Scientist: The target is 8-oxo-dGTP diphosphatase from Bacteroidota, or possibly one domain of it.

Target sequence: MYIPILVTAAIIKKESKILIGKRAPNRHLAGYWEFPGGKMETGETPQECLKREIKEELGIIIKVNDFFMENEHQYDQKMIYLKAFECEYVSGEIVLKDHDQIEWVEVSEFVNFEFAAADIPFINALNGE

Starting minibinder: QPFGKPVSEMTPEERRERLLEQSAILVAAVRDEAEERGVDFPALFEEKVRRFPPDFAAAARRYLAAQ

Backbone model:
Amino acid sequence: MYIPILVTAAIIKKESKILIGKRAPNRHLAGYWEFPGGKMETGETPQECLKREIKEELGIIIKVNDFFMENEHQYDQKMIYLKAFECEYVSGEIVLKDHDQIEWVEVSEFVNFEFAAADIPFINALNGE
Amino acid sequence: QPFGKPVSEMTPEERRERLLEQSAILVAAVRDEAEERGVDFPALFEEKVRRFPPDFAAAARRYLAAQ
């Protein structure tokens, strides 16, 4: 039996760059890069979830724009249902809590990073694939 | 744990609670998407649930019917 975990991801744009984060050493998939986000909770919209998770994880304020893409990825006995939204950086100084590192990168620079499997379809789409 | 307890370690009640929780989250997310896109919610919901494991799809449909 597979019970899905519904998760959001924020593709946060600041000018021409997109924010990516490296998972901390004590987390599942440590060392892999991802678009920040988190588990949806009952009683919130995906947009509310993203604003909450990004504030908690990175200490910044974002504007959530359009739905970008969704992906279903299976790990062992779990299925991750990941909804990604286009977002804009609004304000705040980044404070790392769940990530070892962050980078603001151009899409052309994605080849220099190893992404978590669940995020790869978004990477491909952003590259025009 | 970023994804919580593995299903193999859950009691039957914990699995039922997780299914209910994820069903509620899915329904709300699909309503939001349907409203944003201006599309028929029942049609969009069925499009989404067909892609999920059968036990979850059944749970999500039961959740929706109880609303």
């Amino acid at each position: 039996m597979y019970i899905p975990i519904l998760v959001t991801a924020a593709i946060i744009k600041k000018e021409s760059k997109i924010l990516i984060g490296k998972r901390a050493p004590n987390r599942h998939l440590a060392g892999y890069w991802e678009f920040p986000g988190g588990k949806m909770e009952t009683g919130e919209t995906p947009q509310e979830c993203l604003k909450r998770e990004i504030k908690e994880e990175l200490g910044i304020i974002i504007k959530v724009n359009d739905f970008f893409m969704e992906n279903e990825h299976q790990y062992d006995q779990k299925m991750i249902y990941l909804k990604a939204f286009e977002c804009e950086y609004v304000s705040g100084e980044i404070v790392l809590k769940d990530h070892d590192q962050i980078e603001w990168v151009e899409v052309s620079e994605f080849v220099n990073f190893e992404f978590a499997a669940a995020d790869i379809p978004f990477i491909n789409a952003l590259n025009g694939e | 744990q970023p994804f919580g307890k593995p299903v193999s370690e859950m009691t039957p009640e914990e699995r039922r609670e997780r299914l209910l929780e994820q069903s509620a989250i899915l329904v709300a997310a699909v309503r939001d998407e349907a409203e944003e896109r201006g599309v028929d919610f029942p049609a969009l919901f069925e499009e989404k649930v067909r892609r999920f494991p059968p036990d979850f799809a059944a749970a999500a449909r039961r959740y929706l019917a109880a609303q």

All structures and binding effects discussed here are computed predictions, not measurements.

The first binder mutation is p.Leu19Phe. The starting design has no reliable pose, so Leu19 has no assignable contacts. Is this variant a downgrade?

Colleague: Yes, a predicted downgrade. It also lacks a reliable pose, so contacts cannot explain the loss. The start remains the running best.

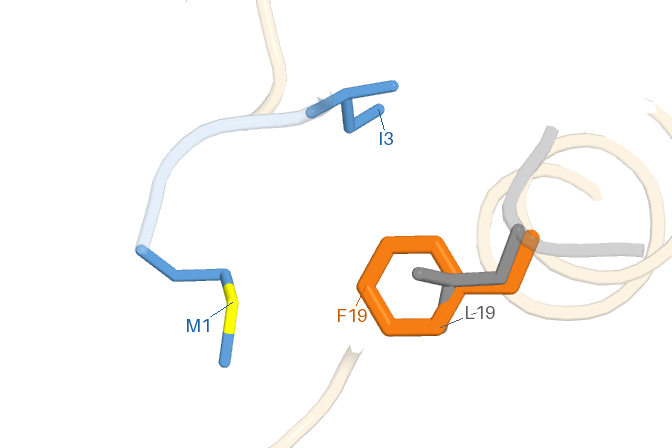
Binder p.Leu19Phe near target Met1 and Ile3, with the old side chain gray, the new one orange and target residues blue. Throughout, dashed lines are the polar contacts of just the one model drawn; the text follows the consensus of the predictions, so the two can differ.

Scientist: Binder Ile25 likewise has no defined partners. Does p.Ile25Arg make the association less stable?

Colleague: Yes, the modelled association becomes less stable, and the mutation is dropped. The binder's placement is still uncertain, leaving the cause open.

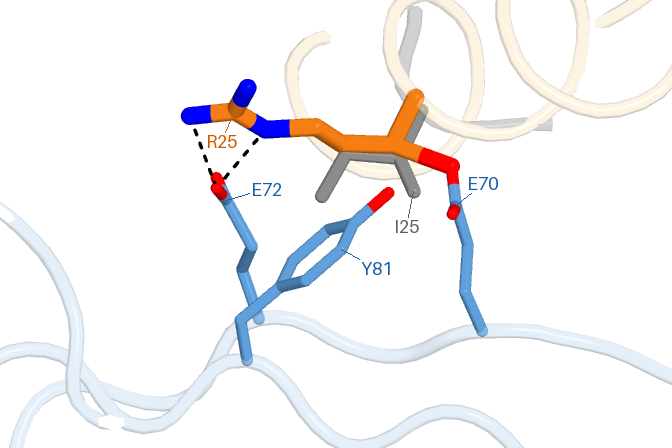
Binder p.Ile25Arg near target Glu70, Glu72 and Tyr81, with the old binder overlaid on the new pose.

Scientist: Explain briefly how p.Arg18Gln, at another position without known contacts, changes binding.

Colleague: It boosts predicted binding and becomes the running best. A credible pose emerges, with Gln18, in the binder's first helix, against target Ile3. A shorter, neutral side chain may suit that hydrophobic neighbor better than arginine.

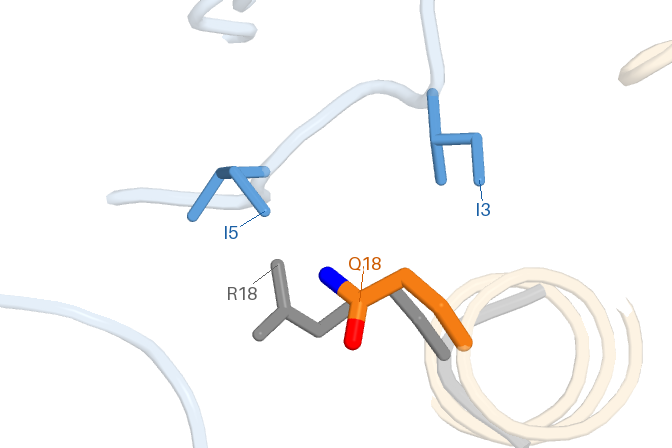
Binder p.Arg18Gln beside target Ile3 and Ile5.

Scientist: Pro2, in the binder's opening loop, rests on target His28. Should p.Pro2Ser be considered a downgrade?

Colleague: No, essentially a lateral move in the predictions, and it is not kept. Ser2 only grazes target Lys39, suggesting that the proline's contact contributes little.

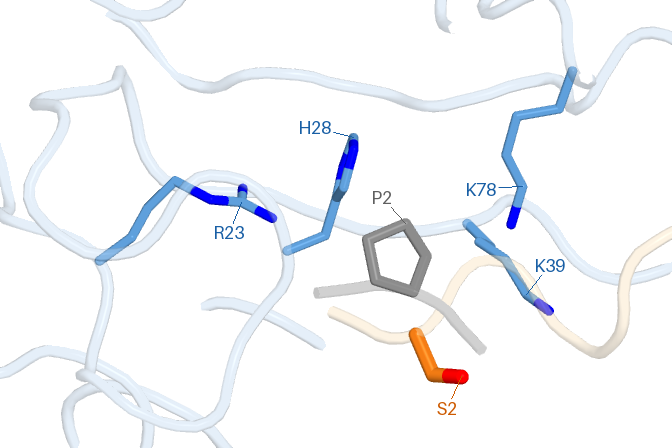
Binder p.Pro2Ser with target Arg23, His28, Lys39 and Lys78.

Scientist: Binder Phe3 brushes target Asn26, Lys39 and Lys78. Lys48, in the second helix, forms a salt bridge with target Glu70 near the like-charged Lys83, and loop residue Phe52 lies against target Pro4, Met79 and Tyr81. Does p.Phe3Val/p.Lys48Arg/p.Phe52Asp destabilize the association?

Colleague: Yes, it is predicted to be far less stable, and the variant is discarded. No dependable pose remains. Losing aromatic packing is a plausible cause, but no single mutation can be blamed.

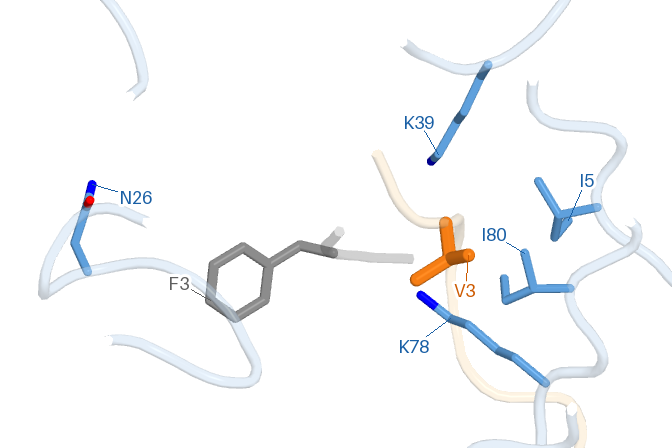
Binder p.Phe3Val overlaid on the earlier pose, near target Asn26, Lys39 and Lys78.

Scientist: Ile25, in the binder's first helix, now sits against target Leu6, Met40, Glu41 and Thr42. How does p.Ile25Val change binding?

Colleague: It boosts computed binding and is carried forward. Val25 keeps the same partners. Binder Asp32 gains packing with target Pro46 and a hydrogen bond to Gln47, although binder Leu26 leaves target Leu6 and binder Glu36 nears the target's like-charged Asp66. The smaller side chain may let the helix settle differently.

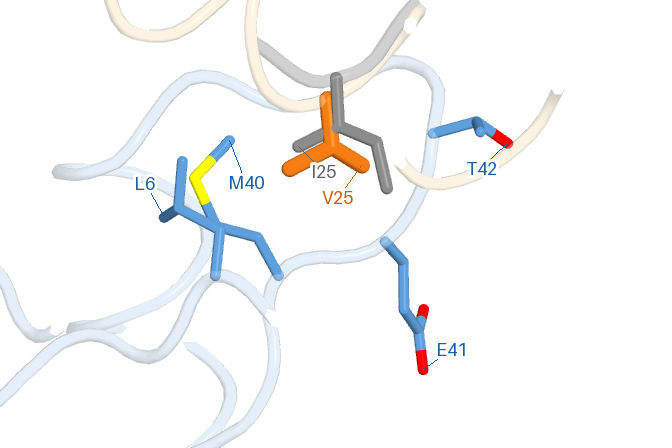
Binder p.Ile25Val against target Leu6, Met40, Glu41 and Thr42.

Scientist: Binder loop residue Val7 touches target Met1, Tyr2 and Ile3, while first-helix Asp32 has those new contacts. Is p.Val7Leu/p.Asp32His a downgrade?

Colleague: Yes, a predicted downgrade, so the running best stands. Leu7 retains valine's partners, and His32 trades target Pro46 for Thr45 while still bonding to Gln47. Binder Val25 loses target Thr42. Leucine's extra bulk may shift the fit, but this pair does not isolate it.

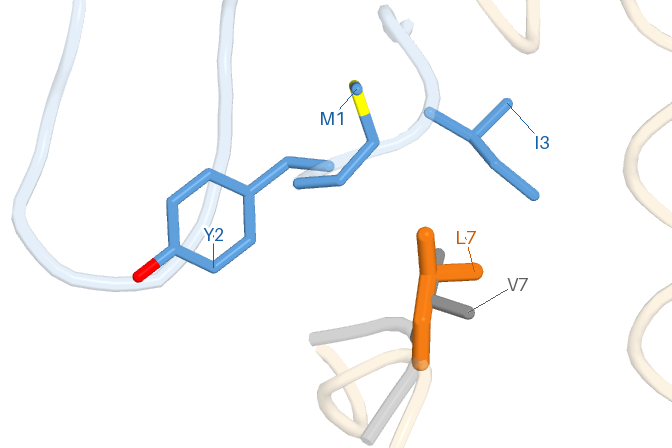
Binder p.Val7Leu beside target Met1, Tyr2 and Ile3.

Scientist: Binder Pro2 now only skims target Arg23 and Lys39. Does p.Pro2Arg make the association less stable?

Colleague: Yes, far less stable in the model, and the variant is set aside. It has no trustworthy pose, so there are no contacts to explain why.

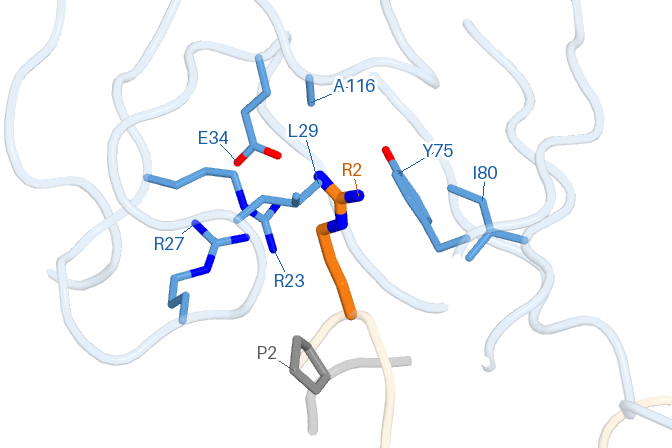
Binder p.Pro2Arg overlaid on the earlier pose, near target Arg23, Arg27 and Glu34.

Scientist: Consider p.Pro2Arg/p.Ala28Glu/p.Ala29Leu. Besides that proline, it replaces first-helix Ala28, which grazes target Glu44, and Ala29, which touches target Lys83. How does binding change?

Colleague: Predicted binding improves, and all three mutations enter the running best. Arg2 forms salt bridges with target Glu34 and Asp119, hydrogen-bonds to the Phe35 backbone and lies against Gly37 and Leu82. Glu28 meets target Thr42 and bonds to the Gly43 backbone, while Leu29 covers target Met40 and Pro46. Binder Gln1 also gains hydrogen bonds to target Arg27, Lys39 and Glu53. Since arginine alone fares badly, one or both helix mutations probably support a pose that lets it reach the acidic pocket.

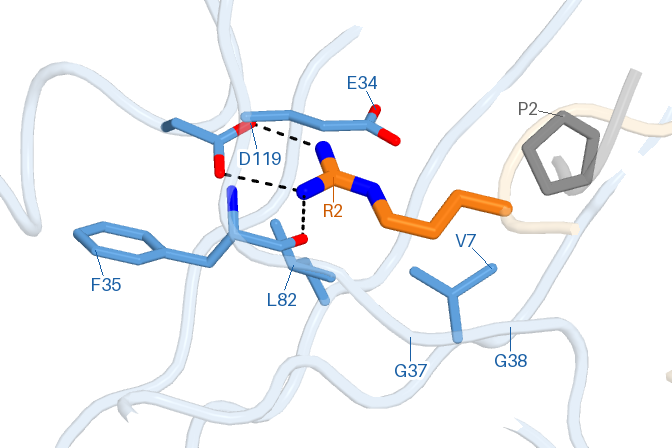
Binder p.Pro2Arg among target Glu34, Phe35 and Asp119, with the old binder overlaid on the new pose.

Scientist: Binder Phe3 now nestles among target Arg23, His28, Tyr75 and Ile80, its backbone bonding to Lys78. Binder Leu19 touches target Pro4, and Leu29 sits as you describe. Is p.Phe3Trp/p.Leu19Ala/p.Leu29Met a downgrade?

Colleague: Yes, a computed downgrade, and it is not retained. Trp3 loses target Arg23 and the Lys78 hydrogen bond, Ala19 touches target Ile3, and Met29 exchanges target Pro46 for Tyr81 and Lys83. Binder Gln1 loses its recently gained bonds, suggesting a displaced opening loop, though the responsible mutation is unclear.

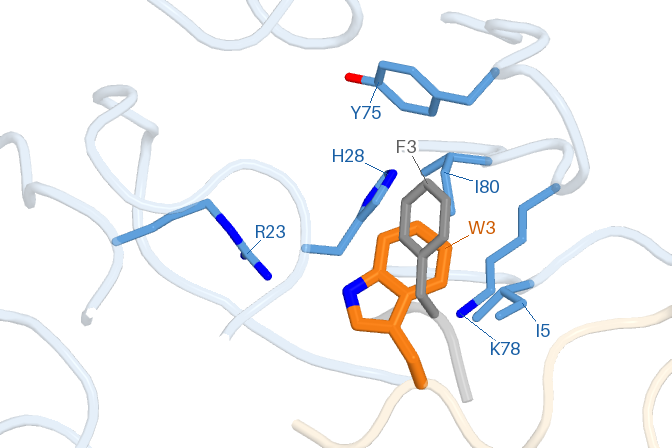
Binder p.Phe3Trp near target His28, Tyr75, Lys78 and Ile80, with the old binder overlaid on the new pose.

Scientist: With first-helix Leu19 resting on target Pro4, does p.Leu19Phe destabilize the current association?

Colleague: Yes, predicted stability falls sharply, so leucine stays. Phe19 reaches target Met1 and Ile3 as well as Pro4, but binder Lys48 loses its hydrogen bond to target Tyr81, and binder Phe52 leaves target Glu72. The ring may be too bulky to fit without disturbing other contacts.

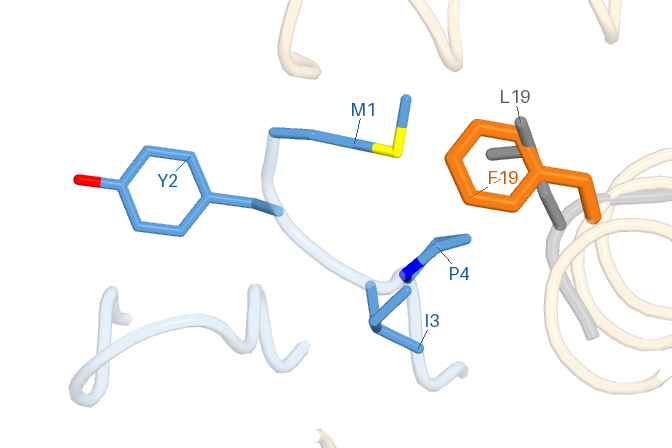
Binder p.Leu19Phe beside target Met1, Tyr2, Ile3 and Pro4.

Scientist: Binder Val7 now fits against target Ile3, Gln77 and Lys78. What does p.Val7Leu alone do to binding?

Colleague: It greatly erodes predicted binding and is dropped. Leu7 loses target Lys78, as does the backbone of binder Lys5, and binder Met10 comes off target Ile3. Compact valine probably lets this loop lie closer, which could also explain the earlier loss involving leucine here.

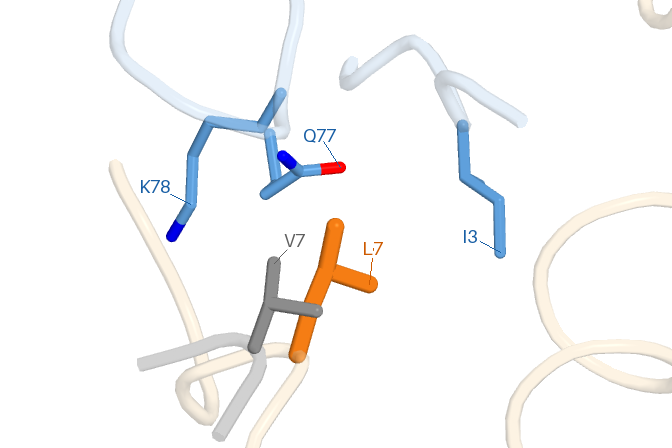
Binder p.Val7Leu against target Ile3, Gln77 and Lys78.

Scientist: Binder Gln1 hydrogen-bonds to target Arg27, touches Asp98, and bonds through its backbone to Lys39, Glu53 and Glu57. Binder Gln18 touches target Ile3 and bonds to the Pro4 backbone. Is p.Gln1Ala/p.Gln18Asp a downgrade?

Colleague: Yes, a large predicted downgrade, so both glutamines stay. Ala1 keeps only the backbone bonds, and Asp18 trades glutamine's contacts for a salt bridge with target Lys39. Binder Phe3 and Lys5 lose their backbone bonds to target Lys78. The new charge pair apparently cannot replace that network, though the mutations' shares are unknown.

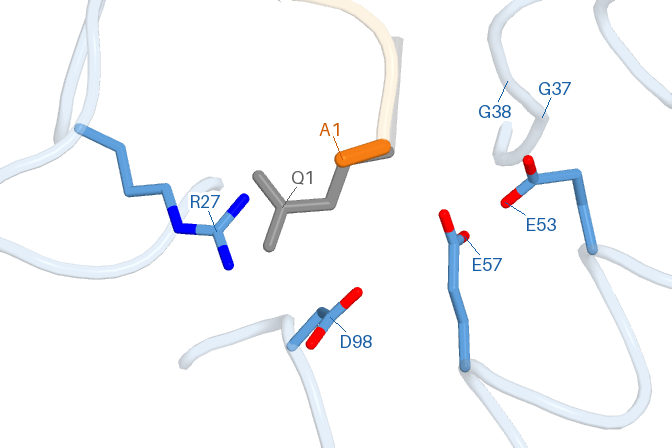
Binder p.Gln1Ala near target Arg27, Glu53, Glu57 and Asp98.

Scientist: Binder Phe3 still occupies its niche by target His28 and Tyr75, and Asp55, in the third helix, touches target Met1. Does p.Phe3Pro/p.Asp55Met make the association less stable?

Colleague: Yes, the computed association is much less stable, and the variant is rejected. No convincing pose survives. Proline removes both the aromatic ring and the backbone amide hydrogen, which could unseat the loop, but Met55 may contribute too.

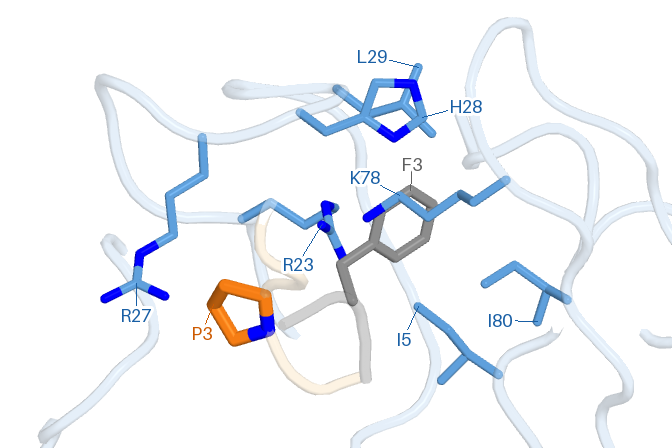
Binder p.Phe3Pro near target Arg23, His28, Lys78 and Ile80.

Scientist: Binder Asp32 currently has no lasting contact, while Asp55 touches target Met1. Explain how p.Asp32His/p.Asp55Asn changes binding.

Colleague: It boosts predicted binding and becomes the running best. His32 lies against target Thr45 and Pro46. Asn55 touches target Met1 and Tyr2 and hydrogen-bonds to the latter's backbone. A ring offers packing surface, and an amide can donate a bond that aspartate cannot, so either or both may help.

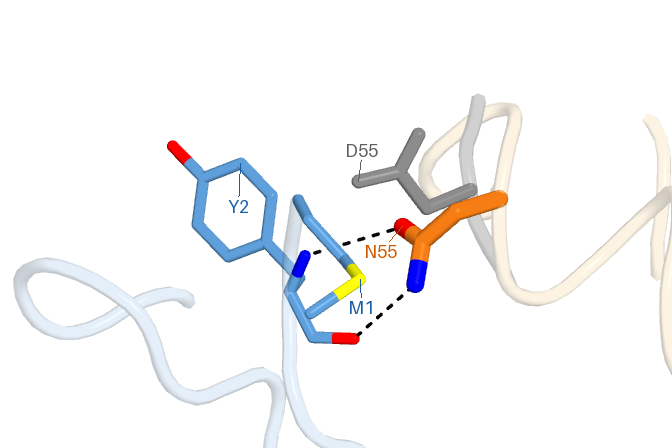
Binder p.Asp55Asn beside target Met1 and Tyr2.

Scientist: Ala66, in the binder's third helix, makes no persistent target contact. Is p.Ala66Glu a downgrade?

Colleague: No, essentially a lateral move in the model, and alanine stays. Glu66 finds no regular partner either, which probably explains the indifference.

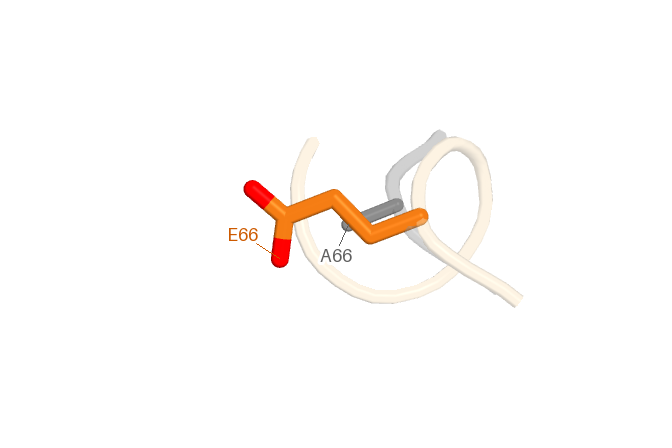
Binder p.Ala66Glu, with no target residue close enough to draw.

Scientist: Binder Arg2 bridges target Glu34 and Asp119, while first-helix Glu36 just brushes target Gln47. Does p.Arg2Gln/p.Glu36Asp destabilize the association?

Colleague: Yes, it is predicted to be less stable, and neither mutation is kept. Gln2 merely grazes target Asp98, Asp36 has no stable partner, and binder Gln1 loses its bonds to target Arg27, Lys39 and Glu53. Removing the positive charge probably releases the loop, though that mutation is not isolated.

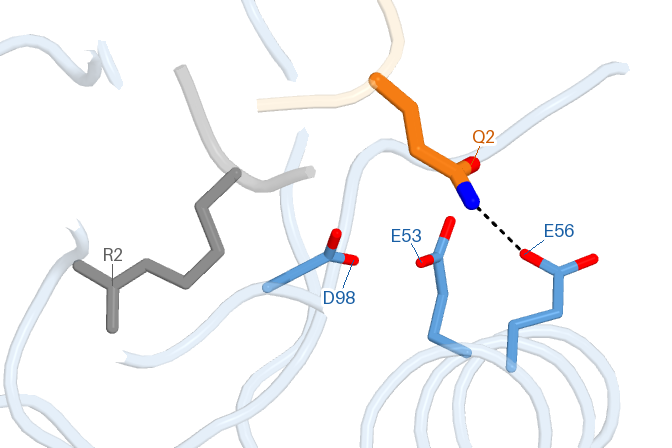
Binder p.Arg2Gln near target Glu53, Glu56 and Asp98, with the old binder overlaid on the new pose.

Scientist: Which design is best overall?

Colleague: The one carrying p.Pro2Arg/p.Arg18Gln/p.Ile25Val/p.Ala28Glu/p.Ala29Leu/p.Asp32His/p.Asp55Asn. It has a confidently modelled interface and is predicted to bind far better than the start.

Its sequence: QRFGKPVSEMTPEERREQLLEQSAVLVELVRHEAEERGVDFPALFEEKVRRFPPNFAAAARRYLAAQ

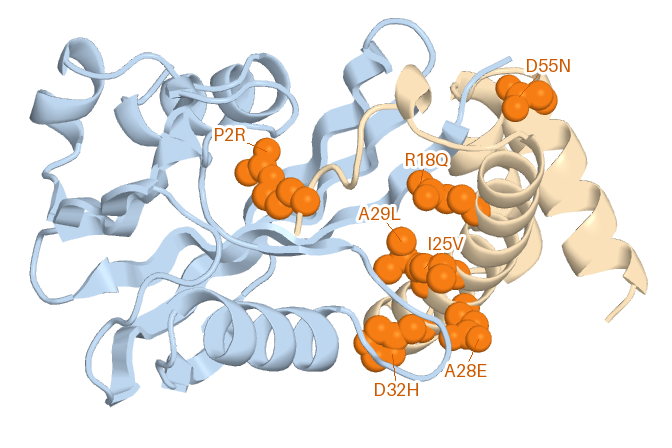
The whole final complex, with the target pale blue, the binder pale orange and side chains that differ from the start as orange spheres.

Scientist: What does this target want from a binder?

Colleague: The predictions favor a closely fitted opening loop, with hydrogen-bonding Gln1, positive Arg2 reaching target Glu34 and Asp119, aromatic Phe3 and compact Val7. The arginine is favored only alongside the Glu28 and Leu29 pair.

Along the binder's first helix, they favor neutral Gln18 and moderately sized Leu19 by target Ile3 and Pro4, with Gln22 bonding to the backbone of target Leu6 and Met40. Small Val25, polar Glu28, hydrophobic Leu29 and the His32 ring cover the target stretch from Met40 to Pro46. Farther along the binder, Lys48 pairs with target Glu70, aromatic Phe52 and Phe56 meet target Met79, and Asn55 bonds to target Tyr2.

They disfavor extra bulk at binder positions 7 and 19, and arginine at 25 in the starting design. Variants replacing Phe3 or combining Ala1 with Asp18 also lose predicted binding, though these involve several mutations at once. Overall, the predictions favor new contacts that leave the opening loop's hydrogen bonds in place.